# Shaping a nanobody interface with EutS

The target was EutS, a bacterial microcompartment shell protein from Escherichia coli: MDKERIIQEFVPGKQVTLAHLIAHPGEELAKKIGVPDAGAIGIMTLTPGETAMIAGDLALKAADVHIGFLDRFSGALVIYGSVGAVEEALSQTVSGLGRLLNYTLCEMTKS

The starting binder was this nanobody: QVQLQESGGGLVQAGGSLRLSCAASGRIFPNNPNGWYRQAPGKEREFVATINLLGIINYADSVKGRFTISRDNAKNTVYLQMNSLKPEDTAVYYCAAEHIYQDSDTNELRYNEYWGQGTQVTVSS

In silico complex, binder last:
């Protein structure tokens, strides 16, 4: 049986475009997302935008974090928790998207 | 829980402008009204524009450059400024609010949509 060669198509938007940890966020940002006592905020943007749902699920399973908000149209995800928990959640989510779904990844940044 | 009320629709000649408003009342989530959709007769409802809490904006290709979404968080109101209107823009315009949240009991993501009743926009040639 001949096996057809699989041509890898370009899949626009299968990527993590931002993964950023904000340690000890300022009062205005914390108030905007409703997390006045957060040790850290994690921000991801992903394409296609619906990936934010997958990223949110992965993050919640990876560490003790909470969803600040999730927007499937822009592909934005904000999580919060302790610095260690947010760092672990972001790291595991980025790794999971790369390993399990073959997403193009970006480096995590911190501030 | 949240009630959405659109206003600002009407009849306008091609090339004209309209500004739609969507005011939210009742229980307001951090994700206030955040999007506009439209449905022409006999067609599926289609995405027009969204704006999120970070101010990130998305437009459908068919309206990019002509429509502008904005939000006044103090008034819990989202706006759609529609310029250079075409007959193809004729539709009922709906505003929407999306609430994606973490269920406190199960730790699972939950998703709710809230829709206004719609406002008619008719663009004559």
């Amino acid at each position: 049986m001949d096996k057809e060669r699989i041509i890898q198509e370009f899949v626009p938007g299968k990527q993590v475009t931002l993964a950023h940890l904000i340690a000890h966020p300022g009062e205005e940002l914390a108030k905007k997302i409703g997390v006045p006592d957060a040790g850290a905020i994690g921000i991801m943007t992903l394409t296609p935008g619906e990936t934010a749902m997958i990223a949110g699920d992965l993050a919640l399973k990876a560490a003790d974090v909470h969803i600040g908000f999730l927007d499937r149209f822009s592909g934005a995800l904000v999580i919060y928790g302790s610095v260690g928990a947010v760092e672990e959640a972001l790291s595991q989510t980025v790794s999971g998207l790369g390993r399990l779904l073959n997403y193009t990844l970006c480096e995590m940044t911190k501030s | 829980q949240v009630q959405l009320q659109e206003s600002g629709g009407g009849l306008v000649q091609a090339g004209g402008s309209l500004r739609l408003s969507c005011a939210a009342s009742g229980r307001i989530f951090p994700n206030n009204p955040n999007g506009w959709y439209r449905q022409a007769p006999g067609k599926e409802r289609e995405f027009v524009a969204t704006i999120n809490l970070l101010g990130i904006i998305n437009y459908a290709d068919s309206v990019k450059g002509r429509f502008t979404i904005s939000r006044d968080n103090a008034k819990n109101t989202v706006y759609l400024q529609m310029n250079s209107l075409k007959p193809e823009d004729t539709a009922v315009y709906y505003c929407a609010a999306e609430h994606i949240y973490q269920d406190s009991d199960t730790n699972e993501l939950r998703y709710n949509e809230y829709w206004g009743q719609g406002t008619q926009v008719t663009v004559s040639s």

Numbering runs sequentially along each chain, not by an antibody scheme. Target residues are marked "EutS" or "target"; all others belong to the nanobody.

The site centred on the EutS strand from H66 to D71, the loop after it and a neighbouring helix. CDR2 lay against target F69, D71, F73 and S74, with framework residues also meeting target F73. CDR3 reached from target R72 across the strand to target M53, D57 and L60 on the helix.

All structures and outcomes here came from a prediction model, and real binding may differ. Each design was made from and compared with the reference, the best sequence up to that point.

## CDR2 and the surface around EutS F69 and F73

The first design, N58Y in CDR2, was probably less likely to bind, by the model. N58 had only grazed target F73 and S74. The tyrosine variant could not be placed reliably, so its contacts offered no explanation.

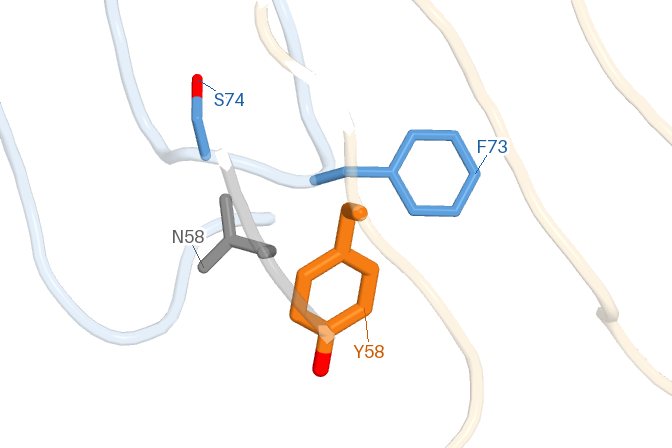
N58Y beside EutS F73 and S74, with the old side chain gray, the new one orange and target residues blue. Throughout, dashed lines are the polar contacts of just the one model drawn; the discussion ignores those that don't recur across predictions.

With P33T/L53P, predicted affinity increased greatly, and this design became the reference. In CDR1, P33 had made no consistent contact, whereas T33 hydrogen-bonded to target D71 and rested against it and target F73. In CDR2, P53 kept leucine's contact with target F69 and added target I33. A hydroxyl plausibly suited the carboxylate, and a compact ring the hydrophobic patch, but the gain could not be assigned to either swap.

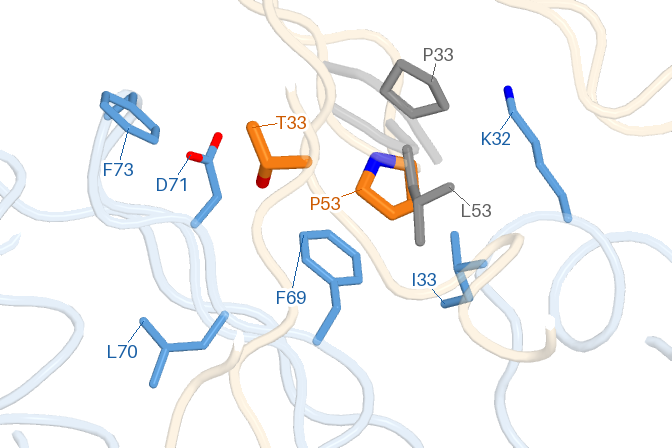
P33T/L53P among EutS I33, F69, D71 and F73.

G55D left predicted affinity about the same and was not kept. G55 had no regular partner, and the aspartate formed a salt bridge with target K32, while Q102 lost its packing against target I67. The new charge pair may have done little more than repay the cost of shedding water.

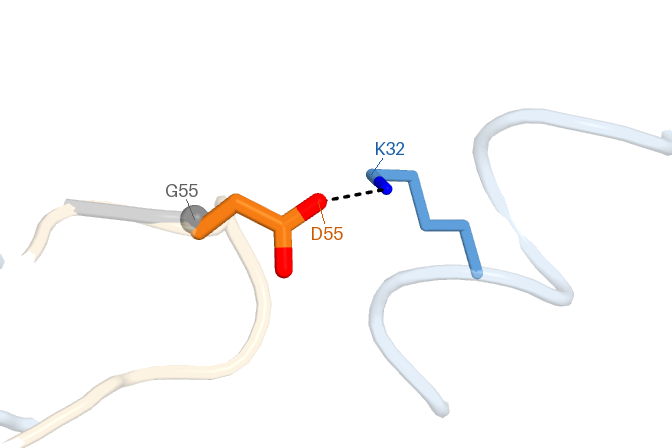
G55D next to EutS K32.

L54W was predicted to bind much more weakly. L54 had touched target I33 and F69; tryptophan kept both and also reached target L29, I43 and V78. However, P30 lost target G34 and P53 lost target I33, suggesting that the large ring fitted only at its neighbours' expense. Leucine stayed.

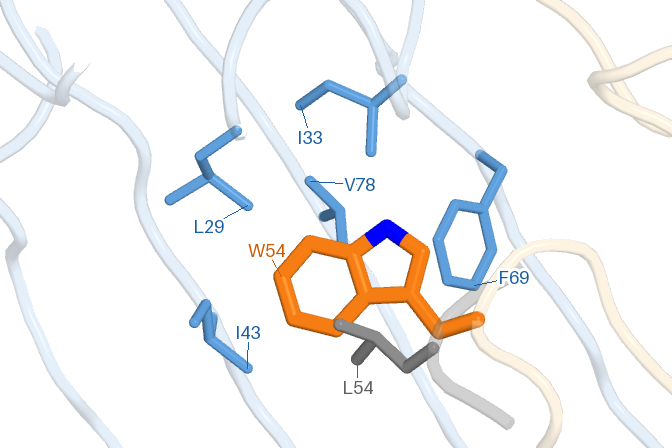
L54W among EutS L29, I33, I43, F69 and V78.

## The EutS strand and its flanking loops

P30S/Q102D/N107R was predicted to boost binding and became the reference. In CDR3, N107 had merely brushed target L60, but R107 hydrogen-bonded to the backbone of target L60, A63 and V65 and formed a salt bridge with target D64. D102 preserved glutamine's packing and its bond to the target I67 backbone, exchanging a bond to target V65 for one to target H66. S30 drew back from target K32 and G34. Arginine's ability to engage carbonyls and a carboxylate together offered a plausible reason, though no swap was tested alone.

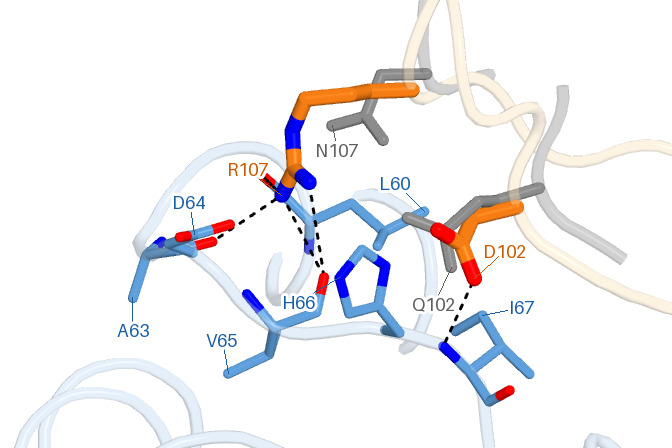
Q102D and N107R with EutS L60, A63, D64, V65, H66 and I67.

P53I was expected to reduce affinity, so proline remained. Both side chains lay against target F69, and the variant even gained contacts through N31 and F47. The contacts did not explain the loss; proline's restricted backbone may have helped to shape CDR2.

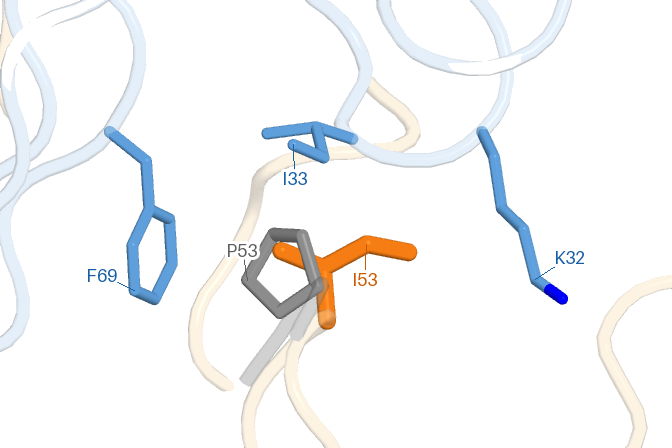
P53I near EutS K32, I33 and F69.

After N52Y, predicted affinity decreased sharply. N52 had sat against target F69 and D71 while hydrogen-bonding to target D71 and S74. Tyrosine lost those bonds, and the nanobody shifted, with Y52 and Y37 bonding to the backbone of target R5. The ring was probably too large for a niche suited to a small amide.

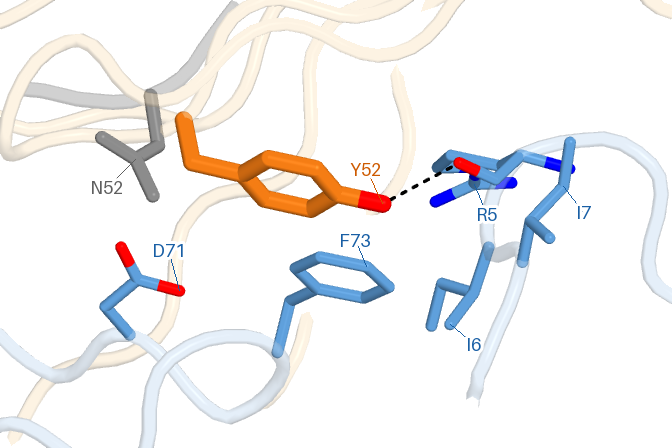
N52Y with EutS R5, D71 and F73, the old binder laid onto the new pose.

The N31W/R107Y design was less likely to bind, by the model. N31's hydrogen bond to the target G68 backbone gave way to one from W31 to target G34. Y107 only skimmed target L60, giving up arginine's backbone bonds and salt bridge. Losing that polar network seemed a likely cost, although W31 may have contributed.

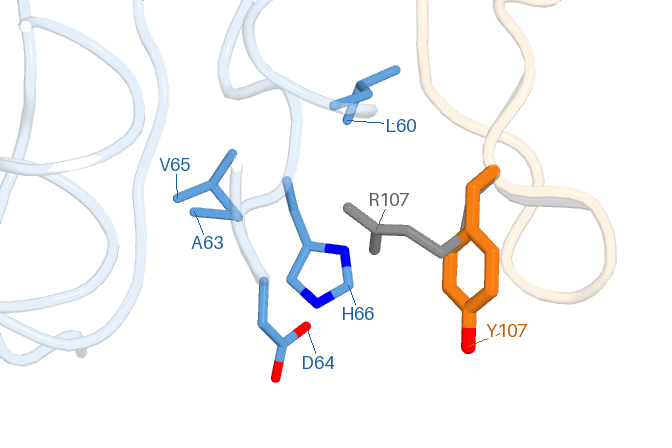
R107Y beside EutS L60, A63, D64 and V65.

N31K/P53I was predicted to diminish binding. Lysine also moved position 31's backbone bond from target G68 to target G34, while I53 stayed against target F69 and L54 lost that ring. Because P53I had been unfavorable alone, this design said little about the lysine.

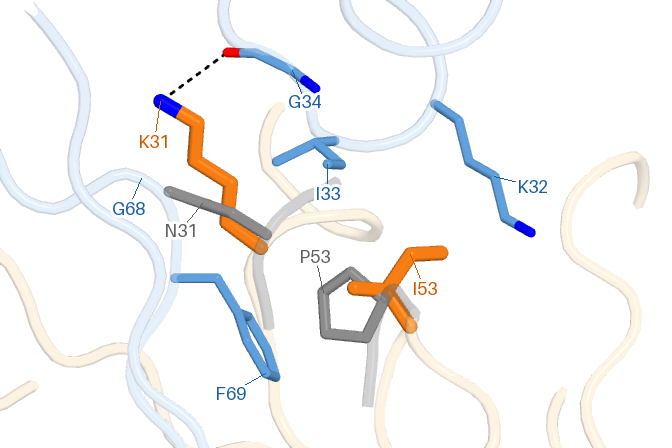
N31K/P53I with EutS I33, G34, G68 and F69.

For Y101V/D102S, predicted affinity decreased. Position 101 made only glancing contact with either side chain. S102 retained the bond to the target I67 backbone but lost aspartate's packing and hydrogen bond with target H66. That pointed to the histidine as a useful partner, without excluding an effect of valine on the loop's shape.

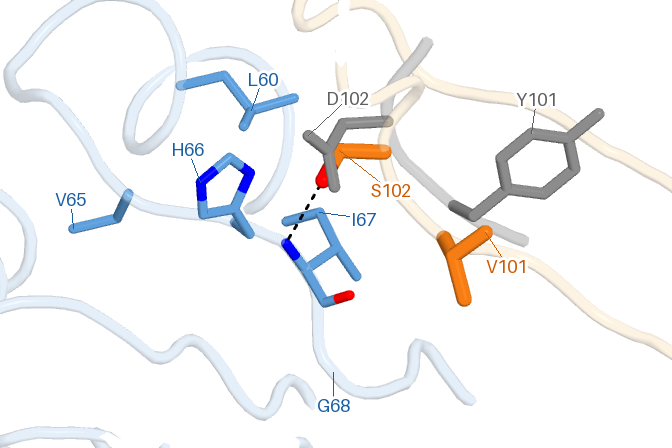
Y101V/D102S along EutS L60, H66, I67 and G68.

P53W/L54W was expected to reduce affinity greatly. Both original residues had rested on target F69. W53 held that contact and bonded to the backbone of target K32 and I33, while W54 moved to target I33 and V78, and I56 lost target S74. As with L54W alone, added bulk appeared to disturb the seating of CDR2.

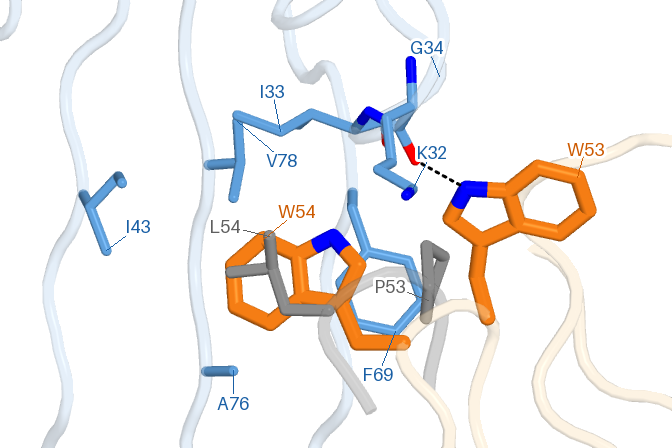
P53W/L54W among EutS K32, I33, F69 and V78.

By the model, D102Y/N112E was far less likely to bind. Y102 touched only target L60, abandoning aspartate's contacts with target H66 and I67. Elsewhere in CDR3, I100 lost target M53 and E98 lost its packing against target R72. Position 112 had no steady partner before or after, making tyrosine the likelier cause, though the added charge could have acted indirectly.

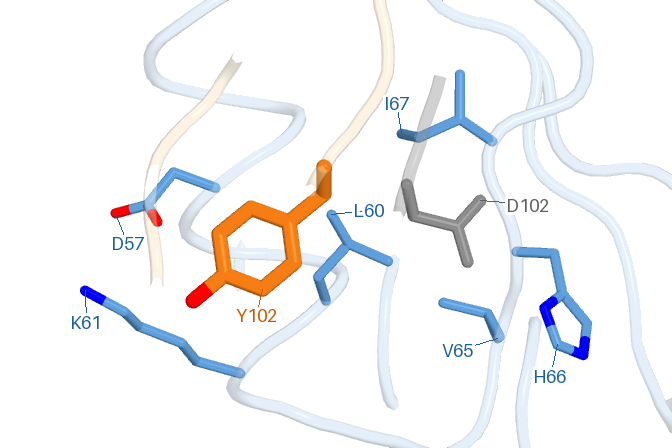
D102Y near EutS D57, L60, H66 and I67.

T33I/P53I/D102N was predicted to bind far more weakly. In the reference, T33 had met target D71 and F73, P53 had met target F69, and D102 had engaged target L60, H66 and I67. The variant gave no trustworthy arrangement of the complex, so the loss could not be traced to particular contacts.

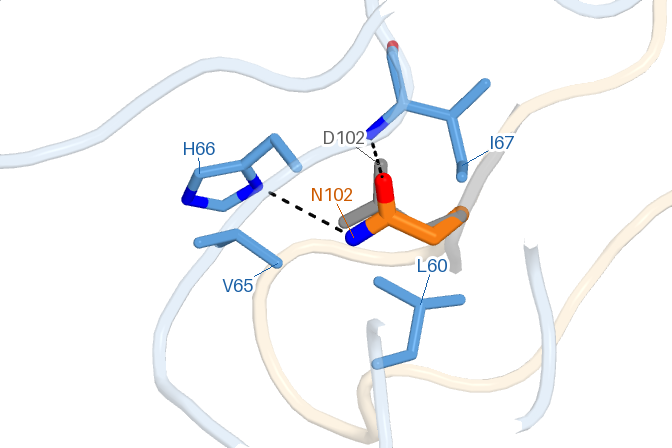
D102N with EutS L60, V65, H66 and I67.

S30Y/N52M/I100V brought a large decrease in predicted affinity. Y30 made firmer contact with target K32 than serine had. M52 still lay against target F69 and D71 but lacked asparagine's hydrogen bonds, and the shorter V100 kept target L70 while losing target M53. Either loss could have mattered, and the reference was unchanged.

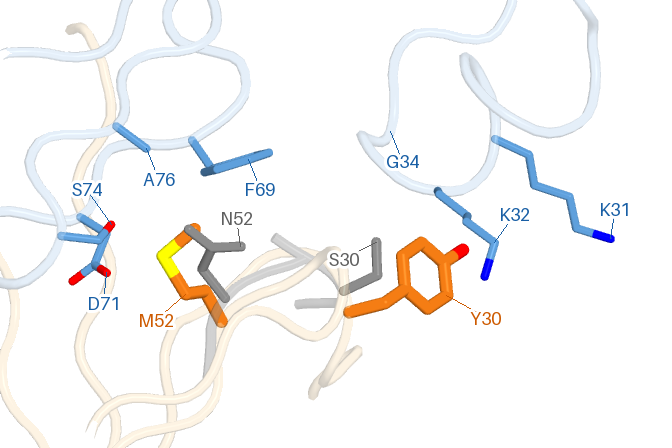
S30Y and N52M with EutS K32, F69, D71 and S74.

## From EutS F73 across the strand to the helix

N58V was expected to enhance affinity and was carried into the reference. N58 had by now come to rest against target S74; valine kept that contact and added target F73, which framework F47 also regained. A small hydrophobic side chain probably complemented the phenyl ring. Tyrosine, tried earlier in a different background, may have been too bulky to do the same.

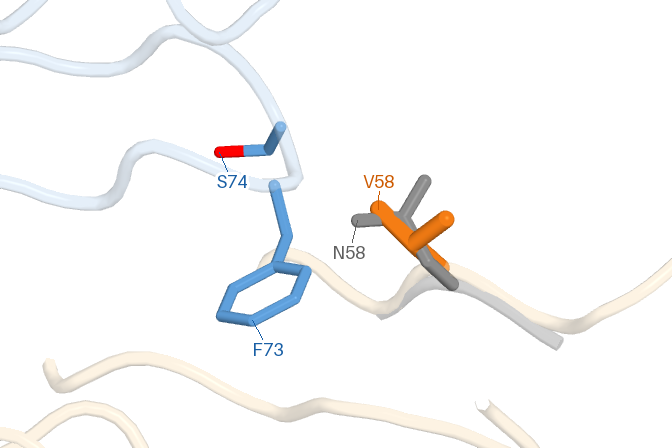
N58V beside EutS F73 and S74.

N31K/D102Y was predicted to diminish binding substantially. K31 lost asparagine's bond to the target G68 backbone and made only faint contacts nearby. Y102 again held target L60 but not target H66 or I67. The repeated pattern supported the inference that a large ring fitted poorly at this end of the strand, although D102Y had not been isolated.

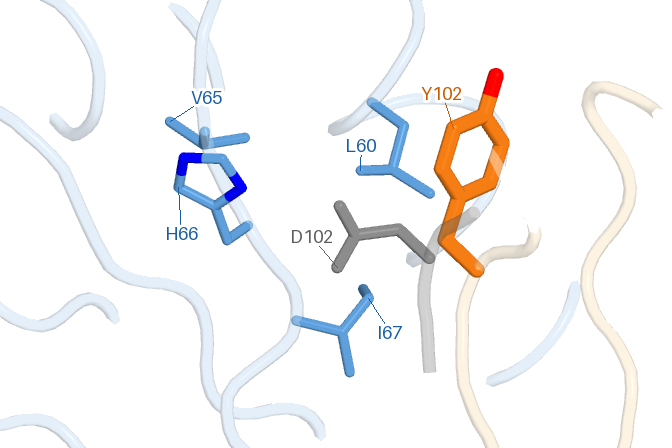
D102Y beside EutS L60, V65, H66 and I67.

With N52I/L54W/R107N, the nanobody was predicted to bind much more weakly. I52 lacked the hydrogen bonds to target D71 and S74, and W54 added target V78 to leucine's contacts. N107 bonded to the target L60 backbone but no longer reached target A63, D64 or V65. L54W had already been very costly alone, so the price of the missing polar contacts remained uncertain.

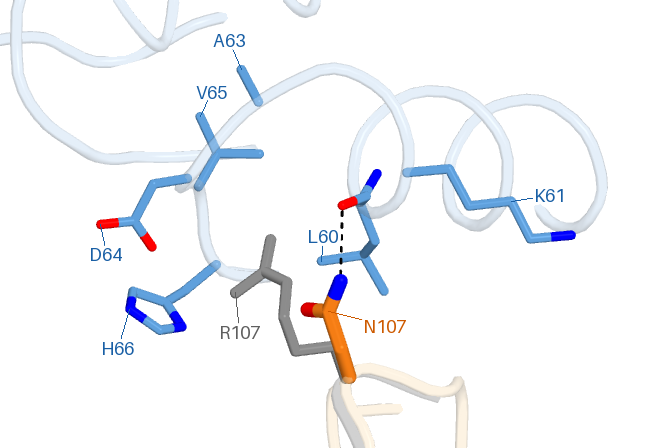
R107N near EutS L60, A63, D64 and V65.

Predicted affinity decreased with T33I/P53I. The nanobody's I33 lay against target D71 as threonine had, while I53 kept target F69 and exchanged target I33 for target K32. Nearby, N31 lost its bond to target G68 and N52 its bond to target S74. The swaps may have unsettled their neighbours, though P53I alone could have accounted for the decline.

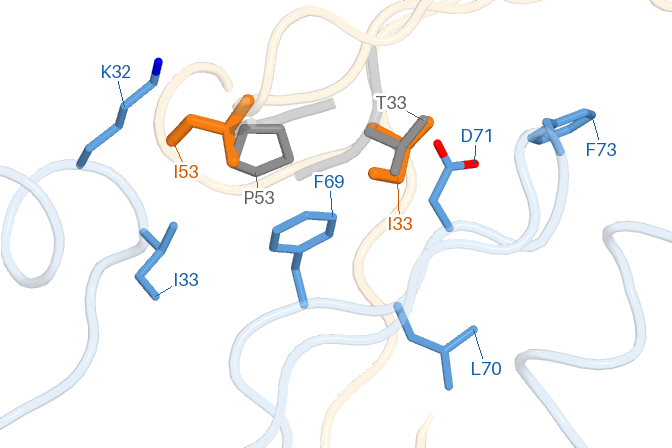
T33I/P53I among EutS K32, I33, F69 and D71.

N31R/D102Y/Y111A was expected to reduce affinity. R31 replaced the backbone bond to target G68 with bonds to target G34 and I67. Y102 again retained only target L60, A111 lost a marginal contact with target R72, and R107 lost its salt bridge with target D64. The decline was milder than in the other D102Y designs, perhaps because R31 partly restored the hold on the strand.

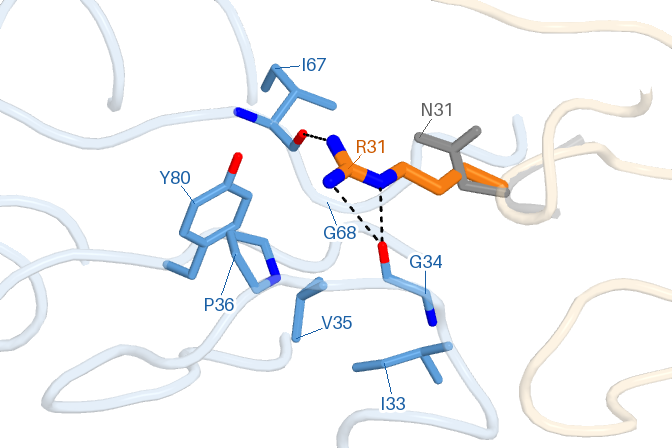
N31R with EutS G34, I67 and G68.

## The interface as a whole

The best design carried P30S/P33T/L53P/N58V/Q102D/N107R. Its interface was modelled with confidence, and it was predicted to bind far more tightly than the starting nanobody.

Its sequence was: QVQLQESGGGLVQAGGSLRLSCAASGRIFSNNTNGWYRQAPGKEREFVATINPLGIIVYADSVKGRFTISRDNAKNTVYLQMNSLKPEDTAVYYCAAEHIYDDSDTRELRYNEYWGQGTQVTVSS

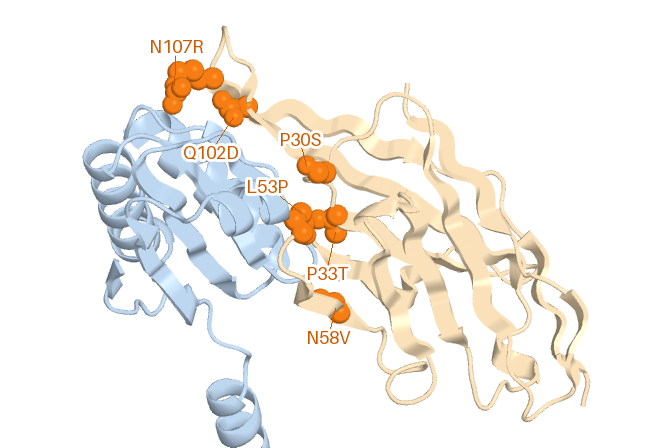
The final complex, with EutS pale blue, the nanobody pale orange and side chains that differ from the start as orange spheres.

Around target I33, F69 and F73, the predictions favored compact hydrophobic side chains: P53 and L54 on one side and V58 on the other, supported by F47 and T50. Along the strand they favored small polar residues, with N52 bonding to target D71 and S74, T33 beside target D71, and N31 bonding to the target G68 backbone.

In CDR3, the favored arrangement placed a short hydrogen-bond acceptor, D102, at target H66 and I67, and a long, positively charged donor, R107, at the loop around target D64. I100 and L109 covered the hydrophobic surface around target M53 and L70, while E98 paired with target R72, although their individual contributions were not tested.

The predictions argued against tryptophan at 54, isoleucine at 53 and tyrosine at 52. Less directly, they disfavored hydrophobic replacements for N52, tyrosine at 102 and giving up arginine at 107. Overall, they favored side chains that fitted without displacing their neighbours and preserved the hydrogen bonds along the EutS strand and its loops.